Substitutions in a minibinder against an Lrp/AsnC family transcriptional regulator

The target was an Lrp/AsnC family transcriptional regulator from the TACK group.

Target sequence: MEKSVQKYLVMIKLSPNMAAKLYEPLMQFNEEPMNGVKLEEAYQVFGQWDFAVLFQADTNANALHFVSDKLRLIEGVTETYTIPLAPIKHYHK

Starting binder sequence: GREEFARKLRALQALVDELGGEAAPVLEALKTMTRDEILADSDAFAVHAKAKFEEMIENEDDDDVKDEIRLGYVRFMTDFNNKVDDILREARRR

A model of the two together, with the target as the first chain:
Amino acid sequence: MEKSVQKYLVMIKLSPNMAAKLYEPLMQFNEEPMNGVKLEEAYQVFGQWDFAVLFQADTNANALHFVSDKLRLIEGVTETYTIPLAPIKHYHK
Amino acid sequence: GREEFARKLRALQALVDELGGEAAPVLEALKTMTRDEILADSDAFAVHAKAKFEEMIENEDDDDVKDEIRLGYVRFMTDFNNKVDDILREARRR
């Protein structure tokens, strides 16, 4: 069963006053922060966005629920941008 | 060749436009729903939209065209999801 679990990349922007504090809430998420959602990796990014989280969700609704109710409610998060991913090539297993 | 590729991309754009037309009344209706209803109804549309893109991919033999269809899906659903996210935020304020 070659799954096609839907993957998402959510970009996260922090308020300038909260930058030093934001690692703590993001680092406290476990691998399954809610039913139907599995986190894969989190990245610090530079530029317009501050963090990116790669995750899977069993439904689009659970992806939106996670972003709206778990990520956006973290103090300091000012914007999110959720991108469903469609894989086109795998370079390594 | 190139004209066939261009025709297939126009067919993809037509699908995106059709789904966009279908999404507009769905998004409007969501604005008066509860959060649970917003999640359920937006998910039903997301399943419908994904199925349309998957059908087009299944009927396509050209890998470059398949990749364009996947990109169209990503762009469409990103826009749709962020509109639903805005609606979810407004529903919380109610």

All structures and binding outcomes described here were predicted by computation, and none was measured experimentally.

The first mutant, Thr78Leu + Leu88Phe, scored far below the starting design. In the binder's third helix, Thr78 had rested against target strand residues Tyr81 and Ile83, while Leu88 had only grazed target Leu64 and Ser68. The mutant could not be placed reliably on the target. Either larger side chain may have crowded the interface, but their effects were not separated.

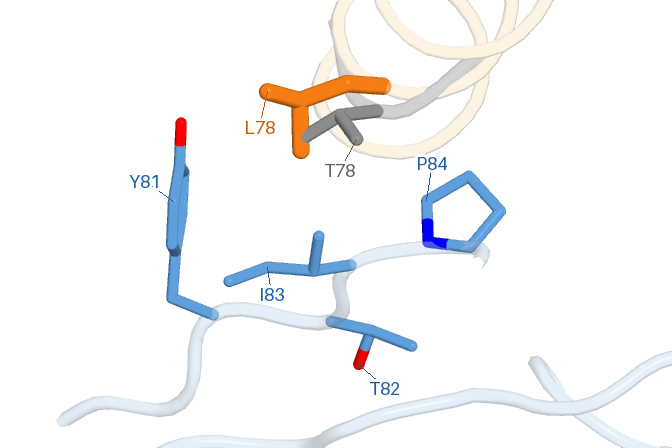
Thr78Leu is shown beside target Tyr81 and Ile83, with the old side chain in gray, the new one in orange and target residues in blue. Only one of the repeated predictions is pictured each time, with dashes for its possible hydrogen bonds; a bond that most other predictions lack is treated as absent in the text.

With Tyr73Met + Leu88Gln, predicted affinity fell sharply from that of the starting design. Binder Tyr73, in helix 3, had formed a hydrogen bond with target Gln6, which methionine is poorly suited to replace, and glutamine made the lightly engaged position 88 polar. No dependable binding mode emerged to show which change mattered.

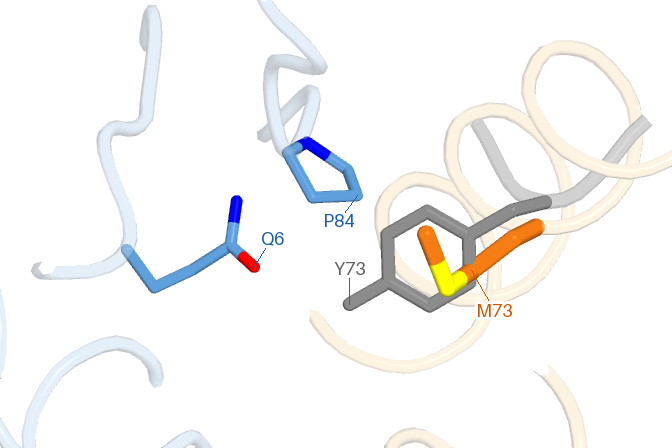
Tyr73Met is shown near target Gln6 and Pro84, with the mutant overlaid on the earlier design's pose.

Lys50Arg, in binder helix 2, left predicted affinity essentially unchanged and was not retained. Arginine preserved the lysine's hydrogen bond to target Gln6, lay against that residue and also bonded to the backbone of target Glu2. The position evidently accepted another long, positive hydrogen bond donor, although the extra contacts brought no advantage.

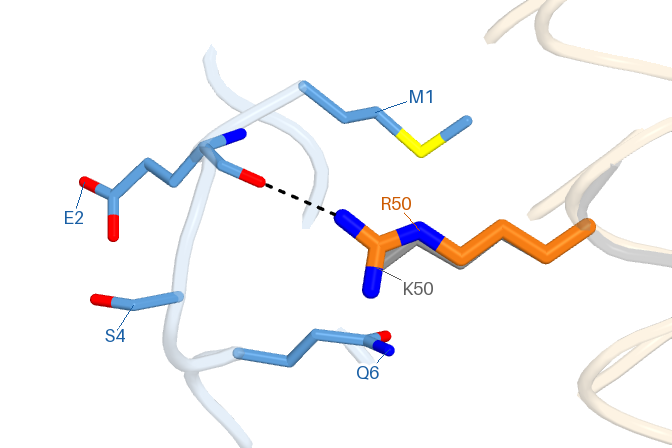
Lys50Arg is shown with target Met1, Glu2, Ser4 and Gln6.

Lys50Tyr + Val74Glu was computed to be strongly unfavorable relative to the starting design. It removed the binder lysine that bonded to target Gln6 and put a charge in helix 3 where valine had touched target loop residues Leu85 and Ala86. The resulting complex was uncertain. Drawing a carboxylate out of water against a nonpolar surface is costly and may have contributed.

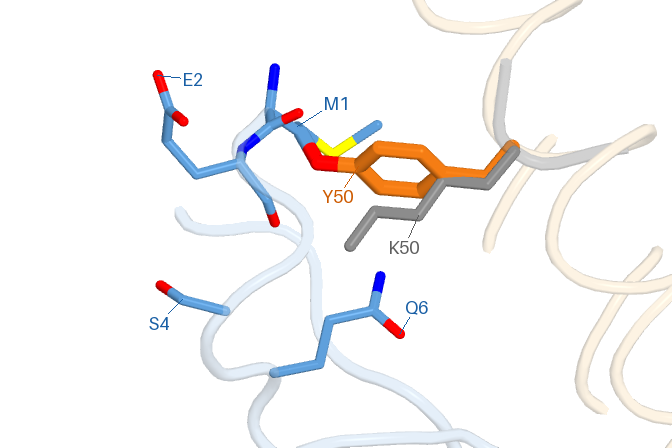
Lys50Tyr is shown with target Met1, Glu2, Ser4 and Gln6.

The single substitution Arg92Glu scored below the starting design. Binder Arg92, near the end of helix 3, had formed a salt bridge with target Asp69 and leaned on target Leu73. The mutant had no well-defined placement, but the likely explanation was that charge reversal turned an attraction to the aspartate into a repulsion.

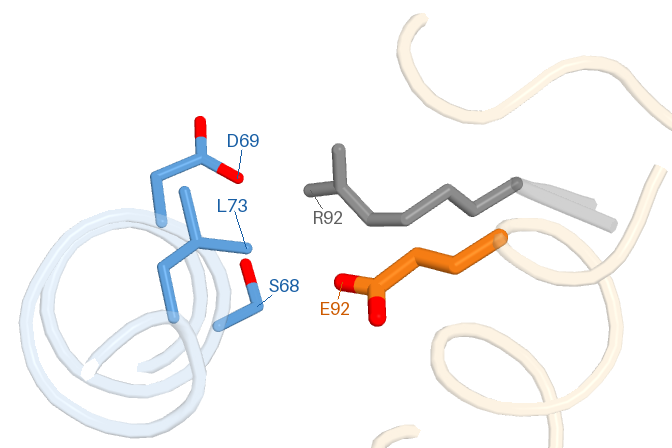
Arg92Glu is shown near target Ser68, Asp69 and Leu73.

For Asp43Gln + Asp67Thr, predicted affinity fell steeply. Binder Asp43, in helix 2, had made hydrogen bonds to the backbone of target Asn60 and Ala61, whereas binder Asp67, in helix 3, had scarcely reached target Ile88. The mutant did not dock convincingly. Loss of the backbone bonds seemed the more probable cause, though this pair could not establish it.

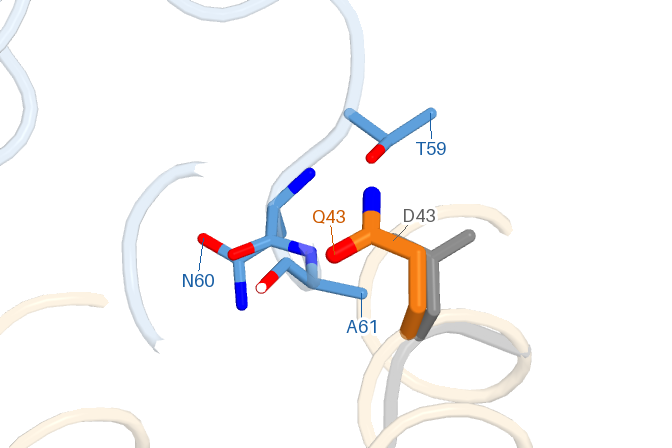
Asp43Gln is shown at target Thr59, Asn60 and Ala61, superimposed on the earlier design's pose.

Asp85Ala + Arg92Phe scored far below the starting design. Both substitutions removed salt bridges from binder helix 3, that of Asp85 with target Arg72 and that of Arg92 with target Asp69. No reliable complex was obtained, suggesting that a small alanine and a bulky phenylalanine together did not compensate for the lost charge pairing.

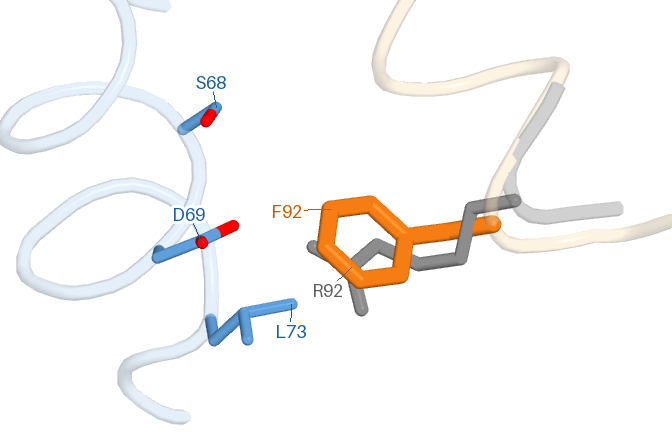
Arg92Phe is shown near target Ser68, Asp69 and Leu73.

The combination Asp43Leu + Lys50His was computed to be highly unfavorable, and its position on the target was unresolved. In binder helix 2, a leucine side chain could not accept hydrogen bonds from the backbone of target Asn60 and Ala61. Histidine, being shorter than lysine, may also have failed to reach target Gln6.

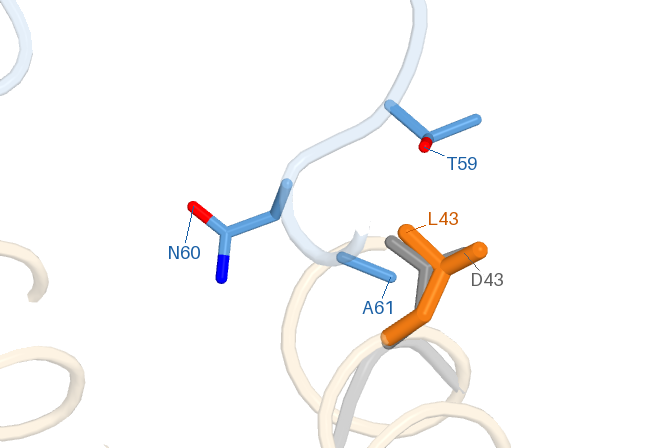
Asp43Leu is shown at target Thr59, Asn60 and Ala61, overlaid on the earlier design's pose.

When Asp43Arg was introduced alone, predicted affinity fell far below the starting level, and no trustworthy binding mode remained. This isolated the importance of binder Asp43. Its partners, target Asn60 and Ala61, lay at the beginning of a helix, where exposed backbone NH groups generally suit a short, negative side chain. A long, positive arginine presumably matched neither the geometry nor the charge.

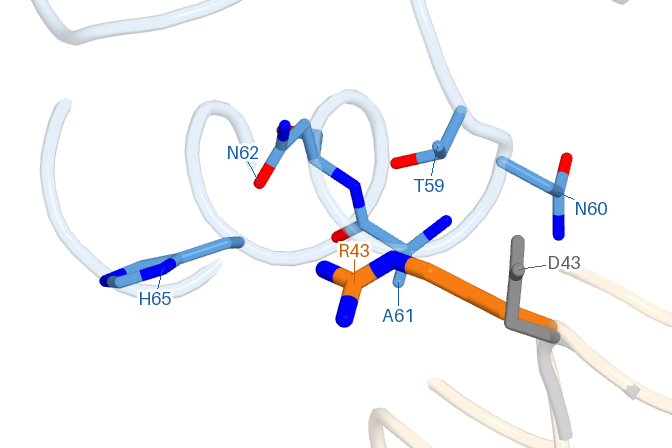
Asp43Arg is shown near target Asn60, Ala61 and His65, superimposed on the earlier design's pose.

Asn81Asp, in binder helix 3, scored above the starting design and became the best design so far. Like the asparagine, aspartate formed a hydrogen bond with target Asn60 and sat against target Leu64, so the contacts alone did not explain the gain. A charged acceptor of nearly identical shape may have made a better hydrogen bond. Asp81 was carried forward.

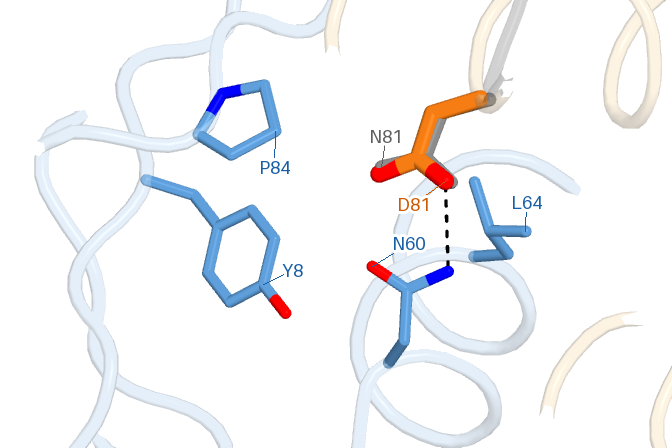
Asn81Asp is shown with target Tyr8, Asn60, Leu64 and Pro84.

On that background, Asp81Leu + Asp85Gln was computed to be unfavorable. Binder Leu81 touched target Tyr8, Asn60, Leu64 and Pro84 but gave up the hydrogen bond. Binder Gln85 spread over target Leu64, Val67, Ser68 and Arg72 without the former salt bridge. Elsewhere, binder Arg89 paired with target Glu79, while binder Met77 and Leu88 lost contacts. The broader packing apparently did not repay these losses.

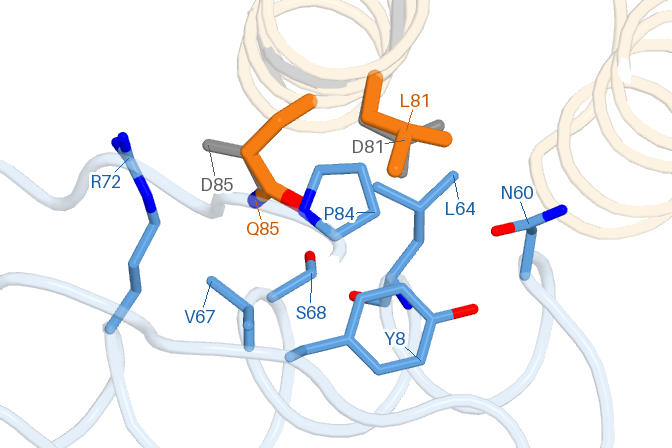
Asp81Leu + Asp85Gln is shown with target Tyr8, Asn60, Leu64, Val67 and Arg72.

With Glu54Gln + Asp85Leu, predicted affinity rose greatly over the best design so far, and both substitutions were kept. Binder Leu85 exchanged the salt bridge for packing against target helix residues Leu64, Val67, Ser68 and Arg72, with a backbone hydrogen bond to the last. In binder helix 2, Gln54 touched target Met1 as glutamate had. Binder Asp67 gained contact with target Ile88, and binder Ile57 left target Met1. A nonpolar side chain probably suited the patch around target Leu64 and Val67, although neither substitution was tested alone.

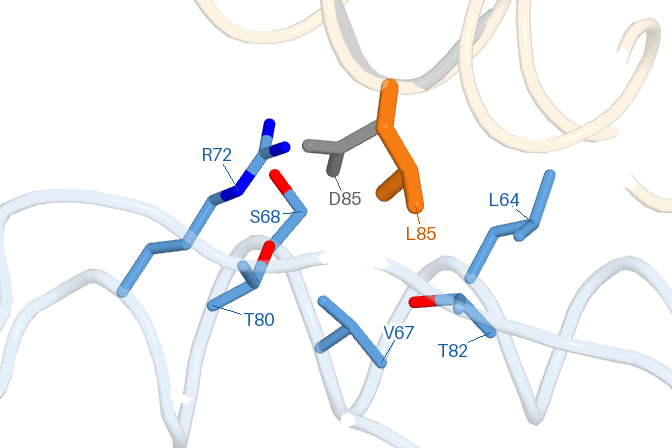
Asp85Leu is shown with target Leu64, Val67, Ser68 and Arg72.

Asp67Pro scored about level with the best design so far and was not adopted. Binder position 67 lost its contact with target Ile88, and binder Val74 no longer met target Leu85, suggesting that these loop contacts contributed little. Proline may have been tolerated because it lay early in helix 3, where it tends to be less disruptive.

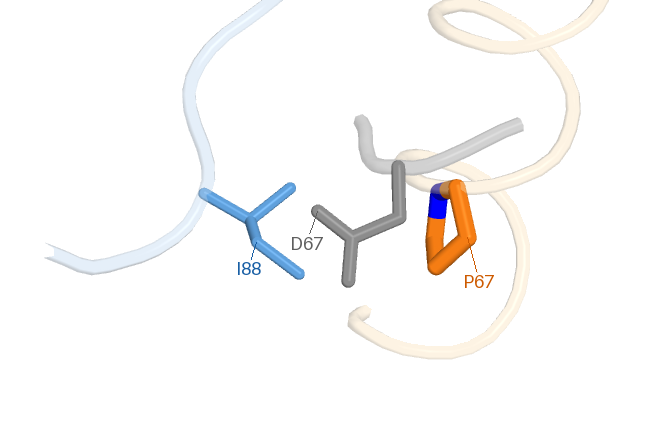
Asp67Pro is shown with target Ile88.

Leu39Lys + Gln54Glu was computed to be strongly unfavorable. In binder helix 2, Leu39 had packed against target Leu64 and His65; lysine formed a hydrogen bond to the histidine but left the leucine. Binder Glu54 made no persistent contact, and the interactions of binder Arg35 with target Ser68 and binder Asp67 with target Ile88 disappeared. Reduced nonpolar packing was a plausible cause, but the reversal at position 54 may also have mattered.

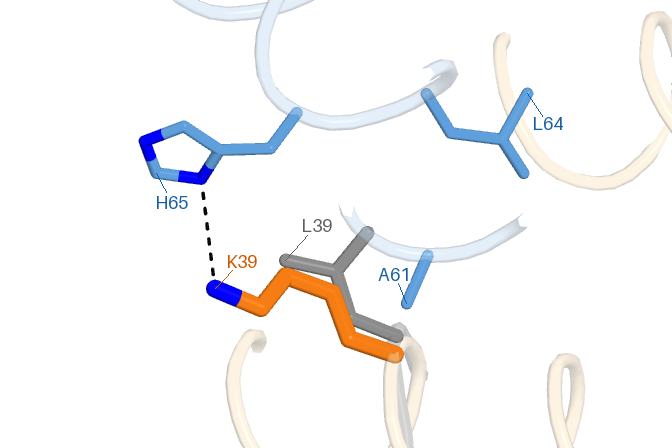
Leu39Lys is shown beside target Ala61, Leu64 and His65.

Leu39Tyr + Leu88Phe scored far below the best design so far. Binder Tyr39 lay against target Ala61, Leu64 and His65 and formed hydrogen bonds with target His65 and Asp69, while binder Phe88 retained the leucine's contact with target Ser68. Binder Arg35 again lost its bond to that serine, and binder Asp67 its contact with target Ile88. The contacts did not readily explain so large a decline, though the rings may have displaced their neighbors.

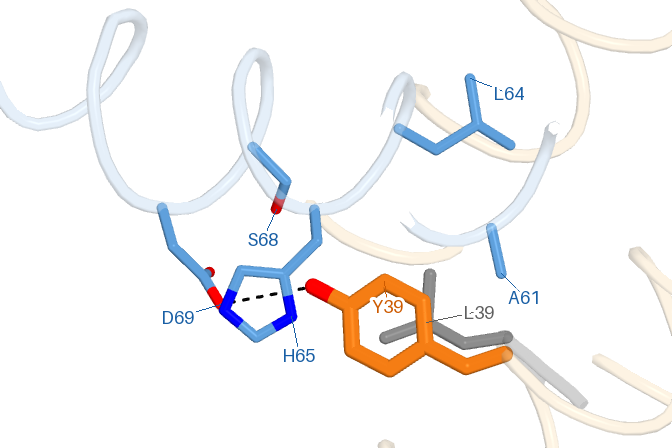
Leu39Tyr is shown beside target Ala61, Leu64, His65 and Asp69.

After Asn82Ile + Leu88Trp, both in binder helix 3, predicted affinity fell sharply and the binder could not be positioned with confidence. Asn82 had contacted target Tyr81 and Thr82 and bonded to the latter's backbone. Isoleucine offered no polar group to that strand, and tryptophan may have been too large beside target Ser68.

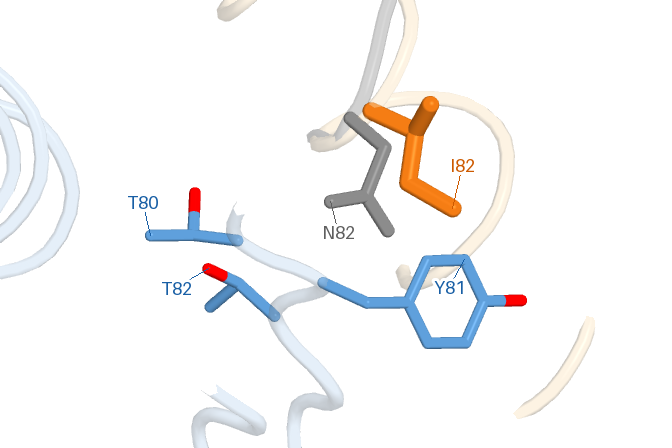
Asn82Ile is shown at target Thr80, Tyr81 and Thr82, overlaid on the earlier design's pose.

Arg89Asn was computed to be neutral and was not carried forward. Binder Arg89, in helix 3, had held a positive charge close to target Arg72, which asparagine only brushed. Binder Arg92 gained a hydrogen bond to target Ser68, while binder Leu85 lost its packing against target Arg72. Removing the like charge thus seemed insufficient by itself.

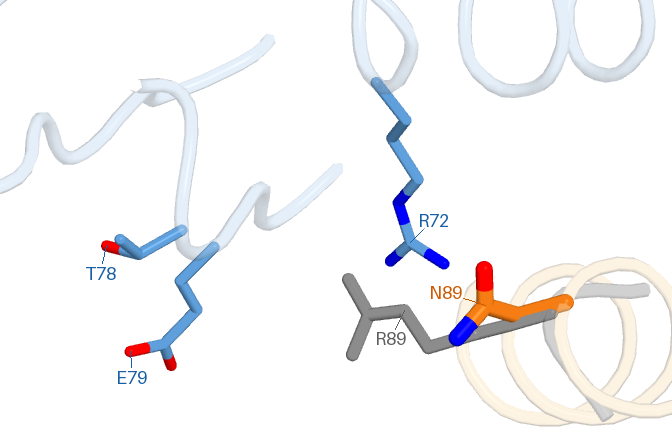
Arg89Asn is shown near target Arg72, Thr78 and Glu79.

Tyr73Trp + Arg89Asp scored above the best design so far, and both substitutions were retained. Binder Trp73 gave up the tyrosine's hydrogen bond but packed against target Gln6 and Pro84 as well as Ala86. Binder Asp89 replaced the like-charge encounter with a salt bridge to target Arg72, which also paired with binder Asp86. Binder Arg92 gained a bond to target Ser68, and binder Val74 lost touch with target Leu85. The gain could have come from the larger ring, the complementary charge or both.

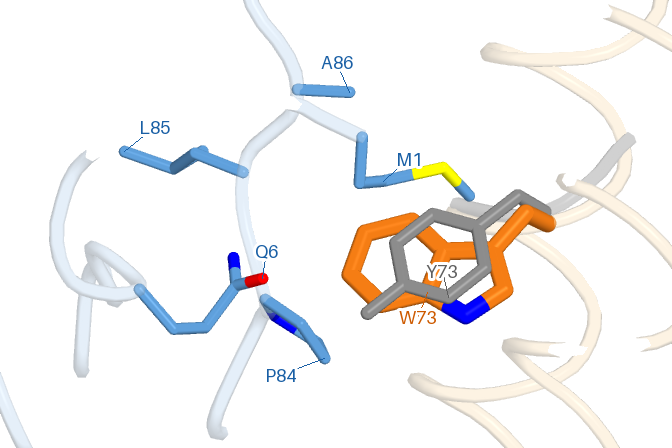
Tyr73Trp is shown with target Gln6, Pro84 and Ala86.

Phe53Tyr + Val74Gln produced no appreciable change in predicted affinity and was not kept. Neither aromatic residue at position 53, in binder helix 2, engaged the target consistently. Binder Gln74 traded the valine's contact with target Ala86 for one with target Ile83 and a hydrogen bond to the backbone of target Pro84, apparently an even exchange.

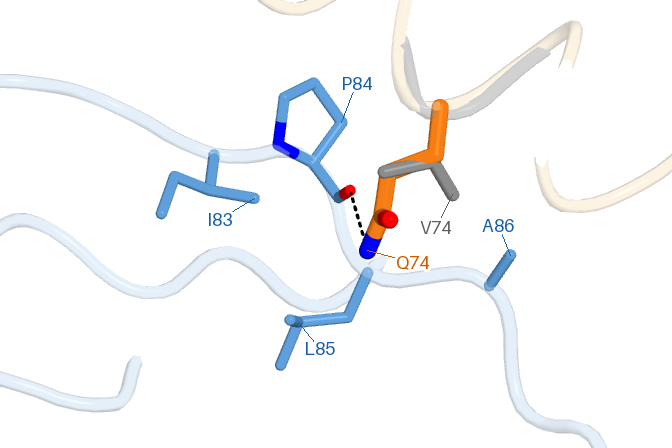
Val74Gln is shown with target Ile83, Pro84, Leu85 and Ala86.

The best design overall carried Glu54Gln + Tyr73Trp + Asn81Asp + Asp85Leu + Arg89Asp. It scored far above the starting design, and its interface was predicted with confidence.

Final binder sequence: GREEFARKLRALQALVDELGGEAAPVLEALKTMTRDEILADSDAFAVHAKAKFQEMIENEDDDDVKDEIRLGWVRFMTDFDNKVLDILDEARRR

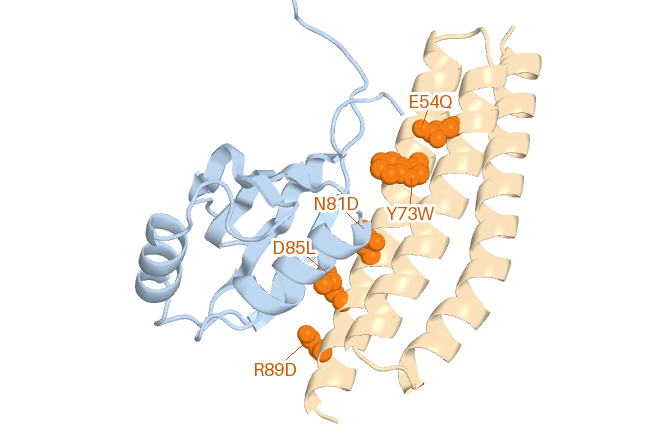
The whole final complex is shown with the target in pale blue, the binder in pale orange and the side chains that differ from the start as orange spheres.

Taken together, the predictions favored a binder whose second and third helices met the target's Asn60 to Arg72 stretch with nonpolar packing flanked by matched polar groups. They favored aspartate at binder position 43 for the backbone of target Asn60 and Ala61, aspartate at 81 for target Asn60, and arginine at 92 for target Asp69, each supported by a single substitution. Paired substitutions pointed, less directly, to leucine at binder positions 39 and 85 around target Leu64, aspartate at 89 opposite target Arg72, tryptophan at 73 against target Gln6, Pro84 and Ala86, and glutamine at 54 beside target Met1. Along the target strands, the favored binder kept the compact, polar Thr78 and Asn82 and a long hydrogen bond donor at position 50, where lysine and arginine served about equally.

The predictions disfavored charge reversal at binder positions 43 and 92. Mutants carrying lysine or tyrosine at 39, glutamate at 74, or glutamine or an aromatic ring at 88 also fared poorly, although always alongside a second substitution. Binder positions 53, 67 and 74 tolerated some change without benefit, and added contacts did not by themselves ensure higher predicted affinity.